User: A tryptophan in a loop near the C-terminus stands out at this site on a tail fiber assembly protein from Enterobacterales. How does my antibody Fv meet it?

Target: MLTLKNINTYKPEYYDLMPPCLYLQTEDGKDWYYHRLKFQADTLKICYDSDNVIRMASYNAEYICPPSGCSVSEVAPDEVPVGFNDLGDWIFDGAGIVARVYTAEELIAQAEALRAKLLAQATTALAPLQDAIDLDLATDAERTSLDAWKTFRVLLNRLDISTAPDIEWPVKPGRALLDGKA

Starting Fv: VH: QVQLQQSGPRLVRPSQTLSLTCAISGDGIDDYGDYWSWIRQSPSRGLEWLGRTYAKSKLSDDYAVSVKSRITVNPDTSRNQFTLQLNSVTPEDTALYYCARQPSRYSKLRHALQYWGQGTLVTVSS VL: QSALTQPASVSGSPGQSITISCTGTSSDIGGSNYISWYQQHPDKAPKVLLYEVSKRPSGVSSRFSGSKSGNTASLTISGLQAEDQADYHCSSFTSNGVFVFGGGTKLTVL

Co-folded model of the target and the binder:
């Protein structure tokens, strides 16, 4: 199990003769580009920050681009948890990959961010439809779509986010309904 | 309501690849961090979960052991759909195939298959 | 073969209560809170009736209730109606992160 700790930028000895790019080394002076070749082929490479949160992962070390202050470790494929992602939901505790445990406040904040994203999408979708109404150019389909997007926005604002993660999200309009379909 | 509309061939020859598509209406495939599954049903074996994809990270894709060597599930965010690809089929792969939504961790039904497609009967024969 | 065991069929008369069992291992049932039930009418896709053992999605009648004891989950349908005649499937989202299903139970309403 190889670990390359606390990777930061540096200037290699022959920098002026090397391709112009950012060169990286571990805290103990190991060049990242050379030492990444020592990872086993079949392991998952995980890049984690100073709080041990995994921010990047790949089975191919060439796809790992460590930010300054991050470390990279390898994990056997049979030790990778089901549902693992490199989106900040998992940590490396030094022995393995474990799920982050979110507080109630964190779950509410994540749900609030999702609602804000969906509200912004609704506002974007409504703008051209409202323009068509305002200019007396709207088709019947555009009027129906406007009402559906407004309803979606109303339902989003009525959500009780404090019940996260137990929320029943409304469905976005603008696609054909399969009403009566199995 | 999230609606799932399936398409694909109903007859596939042995040793070929079975390919099915599930188009999603309403929510986007990556809006909530949902998982998108394929399930099949036969009279002799009942319902059988085959695998799932997570559009935000392929690292989260999971497949049933019985088909793991032959299956791929792929999201297509630009078309708001996902596909099943099952290689090297045999007559034992004849079944009614369903796509289904497993809601994100922000949802009440996050450990269930909430919405199902209409089903596609696929026959594998010469 | 199914990971979960259900009776092949059950029957009841209108107005009665019936119970469908779903038995598995401690990892699939006993240690899991993520047990769901699906109703499937002929030529239709399954529809979720219950999740997390006993919880009902919006729009599902309170006539459908669920419980778990040991390694057996149960679906109870009270006030049986003709339209309840369907196939019923139990499932578990296991600790291994996969879905497993029972073999299904055909309910006949006499």
């Amino acid at each position: 199990m190889l670990t390359l700790k606390n990777i930061n930028t540096y200037k290699p000895e022959y920098y002026d003769l090397m391709p112009p790019c950012l060169y990286l080394q571990t805290e103990d002076g190991k060049d990242w580009y050379y030492h990444r070749l020592k990872f086993q082929a079949d392991t998952l490479k995980i890049c984690y920050d100073s709080d041990n949160v995994i921010r990047m992962a790949s089975y191919n070390a060439e796809y790992i681009c460590p930010p300054s202050g991050c470390s990279v470790s390898e994990v056997a494929p049979d030790e990778v948890p089901v549902g693992f992602n490199d989106l900040g939901d998992w940590i490396f505790d030094g022995a393995g990959i474990v799920a982050r445990v979110y507080t109630a406040e964190e779950l509410i904040a994540q749900a609030e961010a999702l609602r804000a994203k969906l509200l912004a999408q609704a506002t974007t979708a409504l703008a051209p439809l409202q323009d068509a109404i305002d200019l007396d150019l709207a088709t019947d389909a555009e009027r129906t779509s406007l009402d559906a997007w407004k309803t979606f926005r109303v339902l989003l604002n009525r959500l009780d986010i404090s019940t996260a993660p137990d929320i029943e999200w409304p469905v976005k309009p603008g696609r054909a309904l399969l009403d009566g379909k199995a | 309501q999230v609606q799932l509309q399936q398409s694909g061939p109903r007859l596939v020859r042995p040793s070929q690849t079975l390919s099915l598509t599930c188009a999603i209406s309403g929510d986007g495939i990556d809006d909530y961090g949902d998982y998108w599954s394929w399930i099949r049903q036969s009279p002799s074996r009942g319902l059988e979960w085959l695998g799932r994809t997570y559009a935000k990270s392929k690292l989260s894709d999971d497949y049933a052991v019985s088909v793991k060597s032959r299956i791929t599930v792929n999201p297509d965010t630009s078309r708001n759909q996902f596909t099943l690809q099952l290689n090297s089929v045999t007559p034992e792969d004849t079944a009614l195939y369903y796509c289904a939504r497993q809601p994100s961790r922000y949802s009440k039904l996050r450990h269930a298959l909430q919405y199902w497609g209409q089903g596609t009967l696929v026959t594998v024969s010469s | 073969q199914s990971a979960l065991t259900q009776p092949a069929s059950v029957s009841g008369s209108p107005g009665q209560s019936i119970t469908i069992s779903c038995t598995g291992t401690s990892s699939d049932i006993g240690g899991s809170n993520y047990i769901s039930w699906y109703q499937q009418h002929p030529d239709k896709a399954p529809k979720v009736l219950l999740y997390e053992v006993s919880k009902r999605p919006s729009g599902v009648s309170s006539r459908f209730s669920g419980s778990k004891s040991g390694n057996t989950a149960s679906l109870t349908i009270s006030g049986l109606q003709a339209e309840d005649q369907a196939d019923y499937h139990c499932s578990s989202f296991t600790s291994n992160g996969v879905f497993v299903f029972g073999g299904g139970t055909k309910l006949t309403v006499l």

Advisor: That is target Trp169, which, along with target Leu114, lies against heavy-chain Tyr32 and Tyr106. CDR-H2 covers a second patch around target Phe84 and Leu87. Numbering is sequential along each chain. Every structure and outcome here is a prediction, with no binding measurement behind it.

User: What does heavy-chain L109G do in CDR-H3?

Advisor: It ranks far worse than the start. Leu109 has no lasting target contact, yet glycine leaves the complex without a reliable pose. Contacts don't explain this, though glycine may make the loop too flexible.

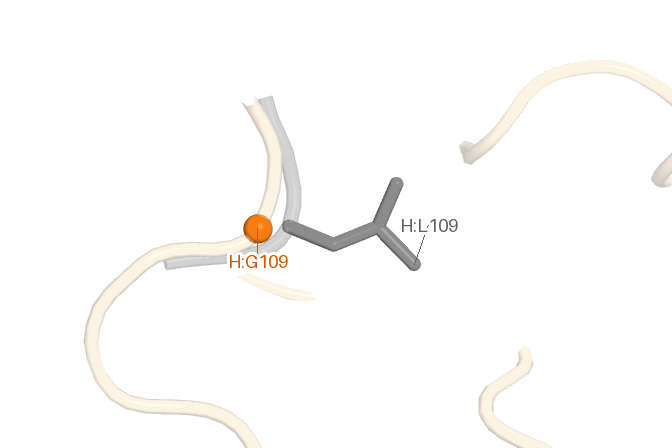
Heavy-chain L109G, with the old side chain gray and the new orange; target residues, blue in close-ups, are too distant to appear. Here and below, any dashes link polar atoms that lie close in one sampled model; the text follows the consensus of the predictions, so the two can differ.

User: And heavy-chain R110F, next door?

Advisor: This candidate also ranks far worse. Arg110 rests on target Pro165 and forms a salt bridge with Asp166, whereas phenylalanine finds no steady partner. Heavy-chain Arg105 gains contact with target Trp90 but loses its bridge to Asp89, and heavy-chain Asp27 releases target Val171 and Lys172. The charge pairing probably helps seat the loop.

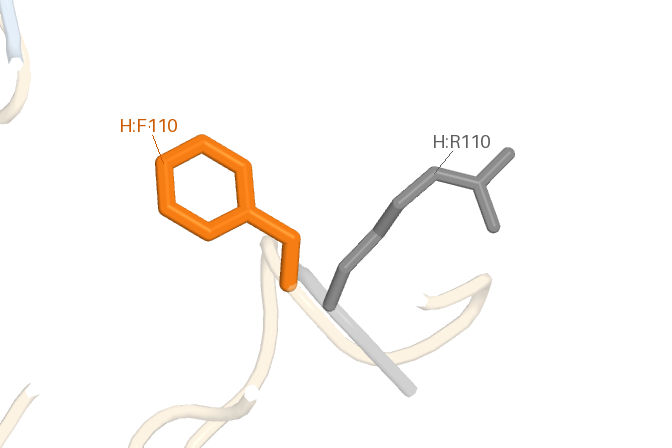
Heavy-chain R110F, with the old binder overlaid on the new pose and no target residue near enough to draw.

User: How does heavy-chain S57K fare in CDR-H2?

Advisor: It ranks worse. Serine only grazes target Asn85, Asp86 and Leu87; lysine bridges to Asp86 and hydrogen-bonds to the target's Ala57 backbone. However, heavy-chain Ser60 loses its backbone pairing with target Phe84, so the new bonds may cost the loop its fit.

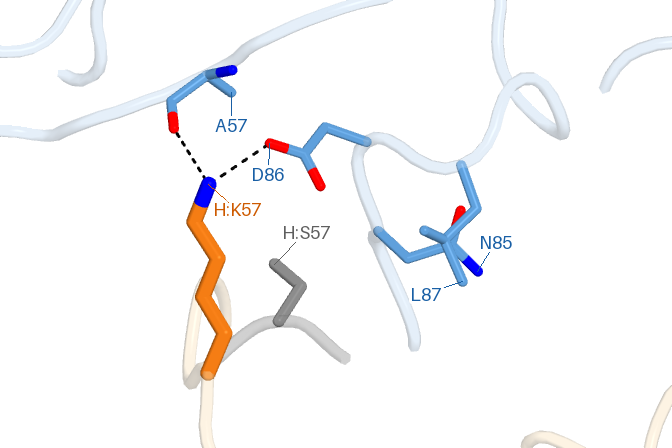
Heavy-chain S57K beside target Ala57, Asn85, Asp86 and Leu87.

User: What about heavy-chain Y54F, in the same loop?

Advisor: It ranks better and becomes the working design. Either ring sits against target Leu87, and shedding the hydroxyl plausibly suits that nonpolar neighbour. Elsewhere, heavy-chain Asp31 gains a backbone hydrogen bond to target Lys117, while heavy-chain Asn80 leaves target Arg175.

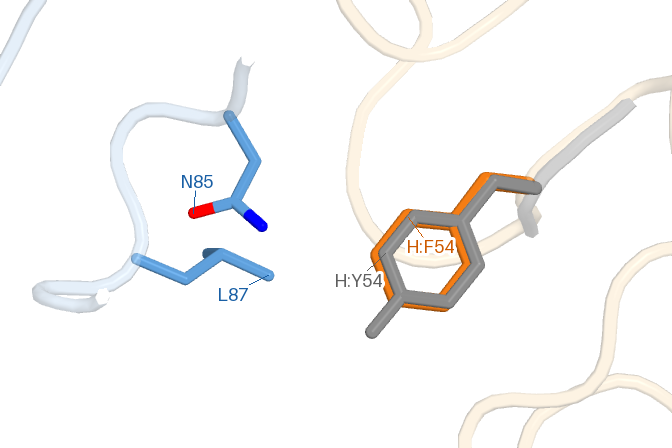
Heavy-chain Y54F with target Asn85 and Leu87.

User: What happens with heavy-chain L59S, also in CDR-H2?

Advisor: The candidate ranks far worse than the working design. Leu59 nestles among target Ala57, Tyr59, Phe84 and Asp86. With serine no dependable pose emerges, probably because a small polar group leaves this largely hydrophobic pocket unfilled.

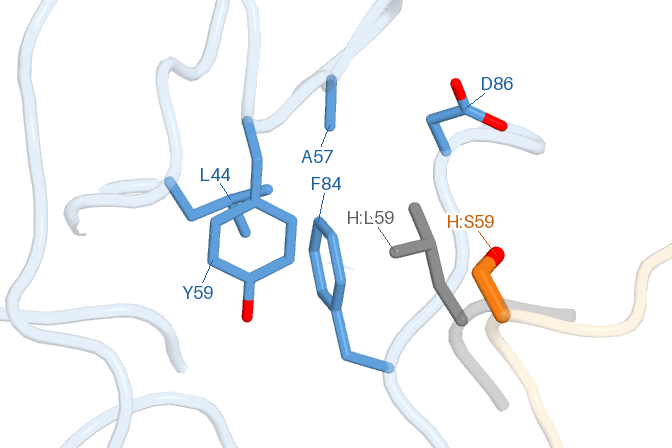
Heavy-chain L59S amid target Leu44, Ala57, Tyr59, Phe84 and Asp86.

User: And heavy-chain L59R?

Advisor: Arginine ranks far worse too, and the binder's placement becomes uncertain. Although target Asp86 offers an opposite charge, burying a charged group among leucine's nonpolar partners likely costs too much.

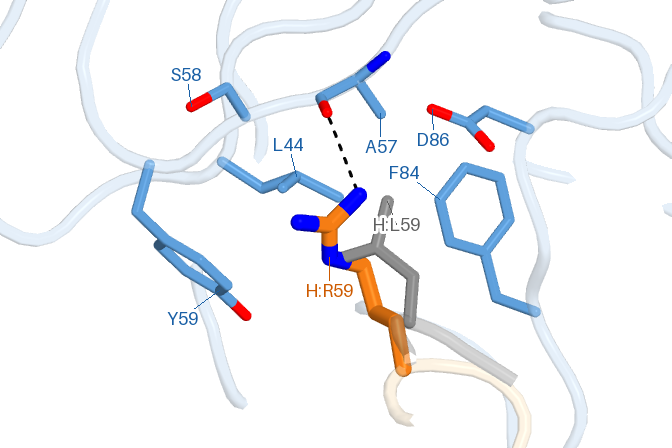
Heavy-chain L59R with target residues including Ala57, Tyr59, Phe84 and Asp86.

User: How about heavy-chain K56V, nearby?

Advisor: That substitution ranks far worse. Lys56 leans on target Leu87, despite lying near the positive charge of target Lys117. Valine removes that repulsion but hardly reaches Leu87, suggesting that lysine's long hydrocarbon stem matters more than the charge mismatch.

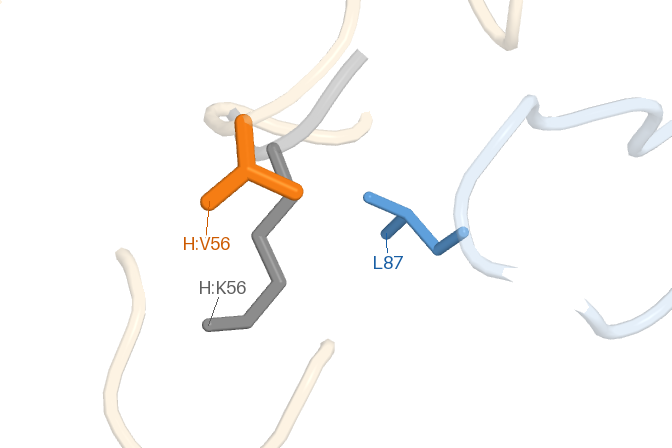
Heavy-chain K56V beside target Leu87.

User: Back in CDR-H3, what does heavy-chain S107M do?

Advisor: It ranks worse. Ser107 pairs backbone to backbone with target Pro165; methionine lies against target Trp169 instead. Hydrogen bonds also vanish between heavy-chain Lys108 and target Ile167, and between light-chain Ser58 and target Glu168. The added bulk seems to pull the backbones out of alignment.

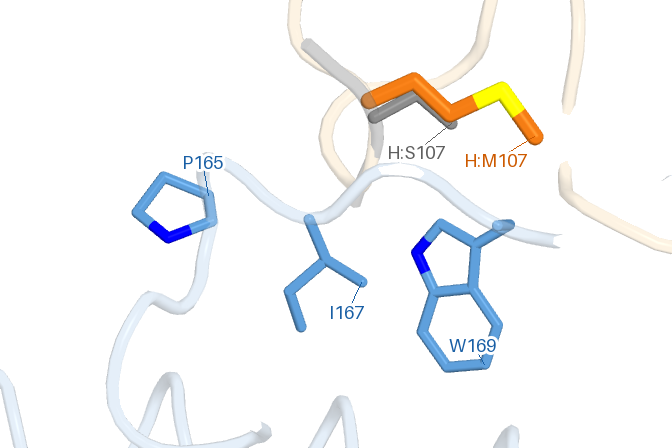
Heavy-chain S107M with target Pro165, Ile167 and Trp169.

User: What comes of heavy-chain L59P in CDR-H2?

Advisor: It ranks far worse, with no trustworthy pose. Proline probably cannot reproduce leucine's reach toward target Tyr59 and Phe84, and it may distort the backbone beside heavy-chain Ser60.

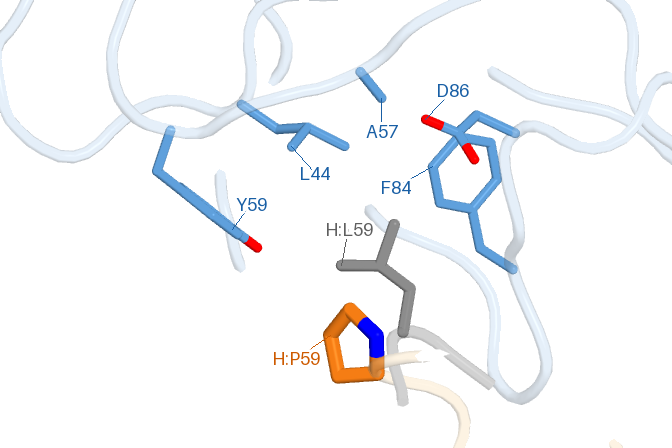
Heavy-chain L59P among target Leu44, Ala57, Tyr59, Phe84 and Asp86.

User: And heavy-chain Y106K in CDR-H3?

Advisor: This one ranks far worse. Tyr106 contacts target Gln110, Leu114 and Trp169, and its backbone hydrogen-bonds to that tryptophan. Lysine instead forms a salt bridge with target Asp89, the pose shifts, and heavy-chain Arg105 loses its bonds to Asp89 and Gln110. The lysine apparently competes for an acid that already has a partner.

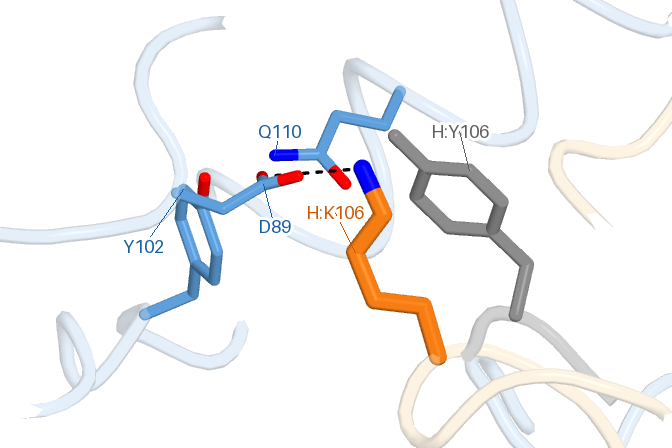
Heavy-chain Y106K near target Asp89, Tyr102 and Gln110, with the old binder overlaid on the new pose.

User: How does heavy-chain L59F compare?

Advisor: Phenylalanine ranks worse than leucine. It keeps the pocket contacts and adds target Leu44 and Ser58. But heavy-chain Ser60 loses its backbone pairing with target Phe84, and heavy-chain Tyr32 loses target Trp169 and Pro170. A hydrophobic ring seems better tolerated than the other replacements, yet large enough to disturb the wider fit.

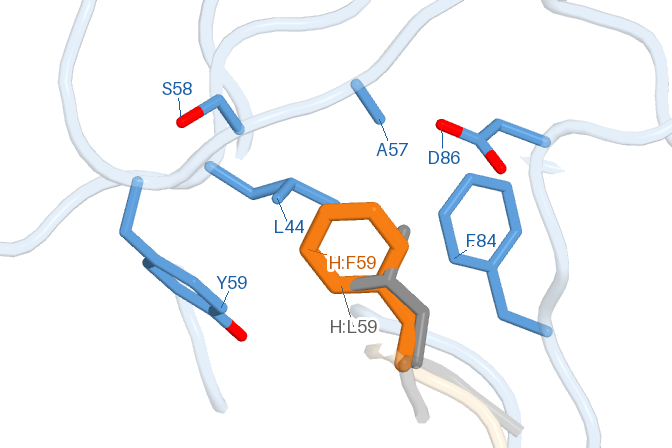
Heavy-chain L59F with target Leu44, Ala57, Ser58, Tyr59, Phe84 and Asp86.

User: What about light-chain N96D, in CDR-L3?

Advisor: The ranking is about the same, so the substitution is not kept. Both side chains merely brush target Val82, and a new charge at this edge appears to matter little.

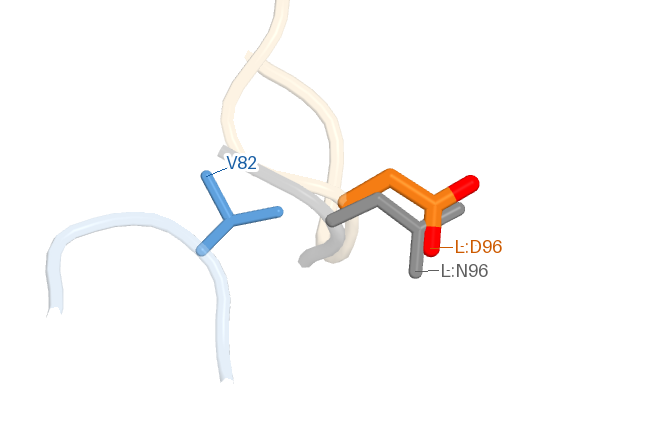
Light-chain N96D beside target Val82.

User: What does heavy-chain S57Y do in CDR-H2?

Advisor: It ranks far worse. In the working design Ser57 rests against target Leu87, while tyrosine yields no convincing pose. Since lysine also ranks below serine, room here is probably limited.

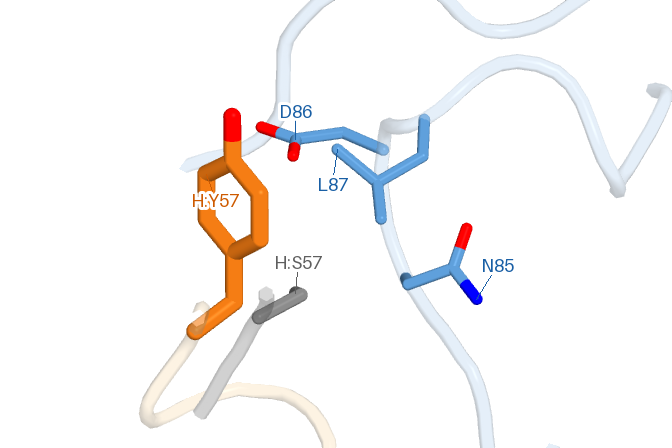
Heavy-chain S57Y with target Asn85, Asp86 and Leu87.

User: And heavy-chain Y106L in CDR-H3?

Advisor: This candidate ranks better and is carried forward as the working design. Leucine keeps the contact with target Gln110 and the backbone hydrogen bond to Trp169, but trades packing against Leu114 and Trp169 for Pro165. Heavy-chain Ser57 also gains contact with target Asn85. A compact, uncharged side chain may fit more comfortably between the target's helix and loop.

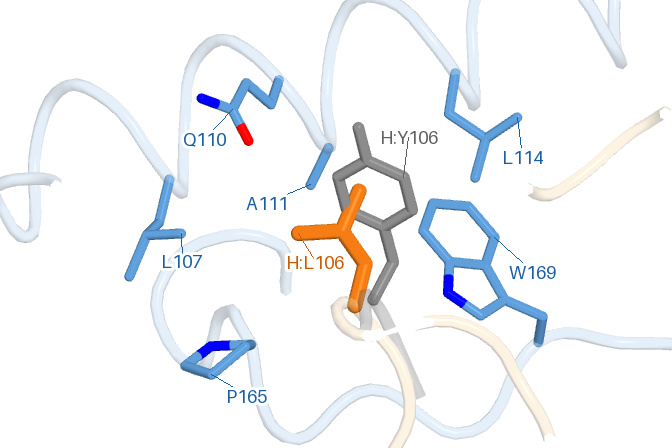
Heavy-chain Y106L among target Leu107, Gln110, Ala111, Leu114, Pro165 and Trp169.

User: How does heavy-chain Y32F fare in CDR-H1?

Advisor: It ranks about level, and tyrosine stays. Phenylalanine still lies against target Leu114, Leu118 and Trp169 but lacks the hydrogen bond to the Pro170 backbone. Heavy-chain Asp62 picks up target Val82, while heavy-chain Ser57 loses target Asn85. The ring seems to matter more than its hydroxyl.

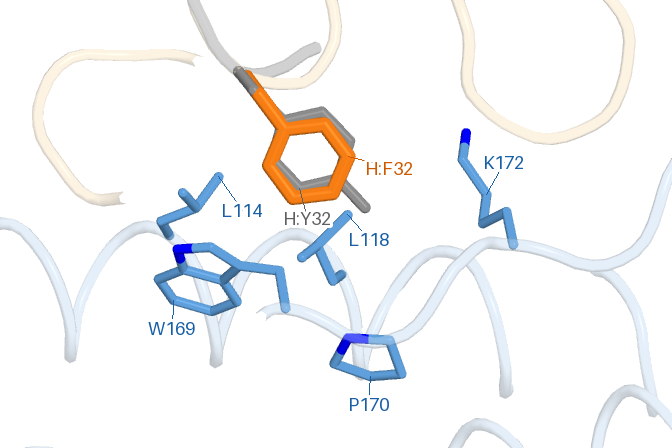
Heavy-chain Y32F with target Leu114, Leu118, Trp169, Pro170 and Lys172.

User: Which design is best overall?

Advisor: The one with heavy-chain Y54F+Y106L, which ranks far better than the start and has a confidently predicted interface.

Final Fv: VH: QVQLQQSGPRLVRPSQTLSLTCAISGDGIDDYGDYWSWIRQSPSRGLEWLGRTFAKSKLSDDYAVSVKSRITVNPDTSRNQFTLQLNSVTPEDTALYYCARQPSRLSKLRHALQYWGQGTLVTVSS VL: QSALTQPASVSGSPGQSITISCTGTSSDIGGSNYISWYQQHPDKAPKVLLYEVSKRPSGVSSRFSGSKSGNTASLTISGLQAEDQADYHCSSFTSNGVFVFGGGTKLTVL

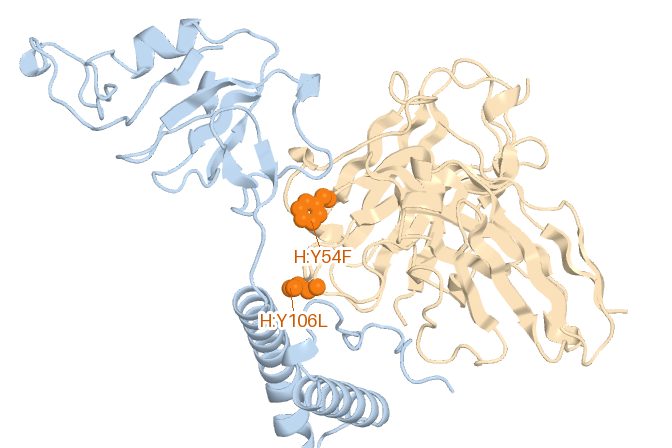
The whole final complex, with the target pale blue, the binder pale orange and the heavy-chain Y54F+Y106L side chains as orange spheres.

User: What does this target want from a binder?

Advisor: The predictions favor an interface carried by the heavy-chain loops, with hydrophobic side chains of well-matched size. On the heavy chain, that means leucine at 59 for the pocket around target Phe84, phenylalanine at 54 against target Leu87, leucine at 106 between target Gln110 and Pro165, and an aromatic ring at 32 beside target Trp169.

Around these, they favor heavy-chain Arg105 and Arg110 paired with target Asp89 and Asp166, and small residues at heavy-chain 57 and 107, which appear to preserve backbone hydrogen bonds across the interface. Heavy-chain Lys56 and Leu109 are worth keeping, even though one sits near a like charge and the other makes no steady target contact.

They disfavor serine, arginine, proline or a bulky ring at heavy-chain 59, lysine at 106, and large side chains at 57 or 107. An added contact is not expected to strengthen binding here if it costs the existing backbone pairing.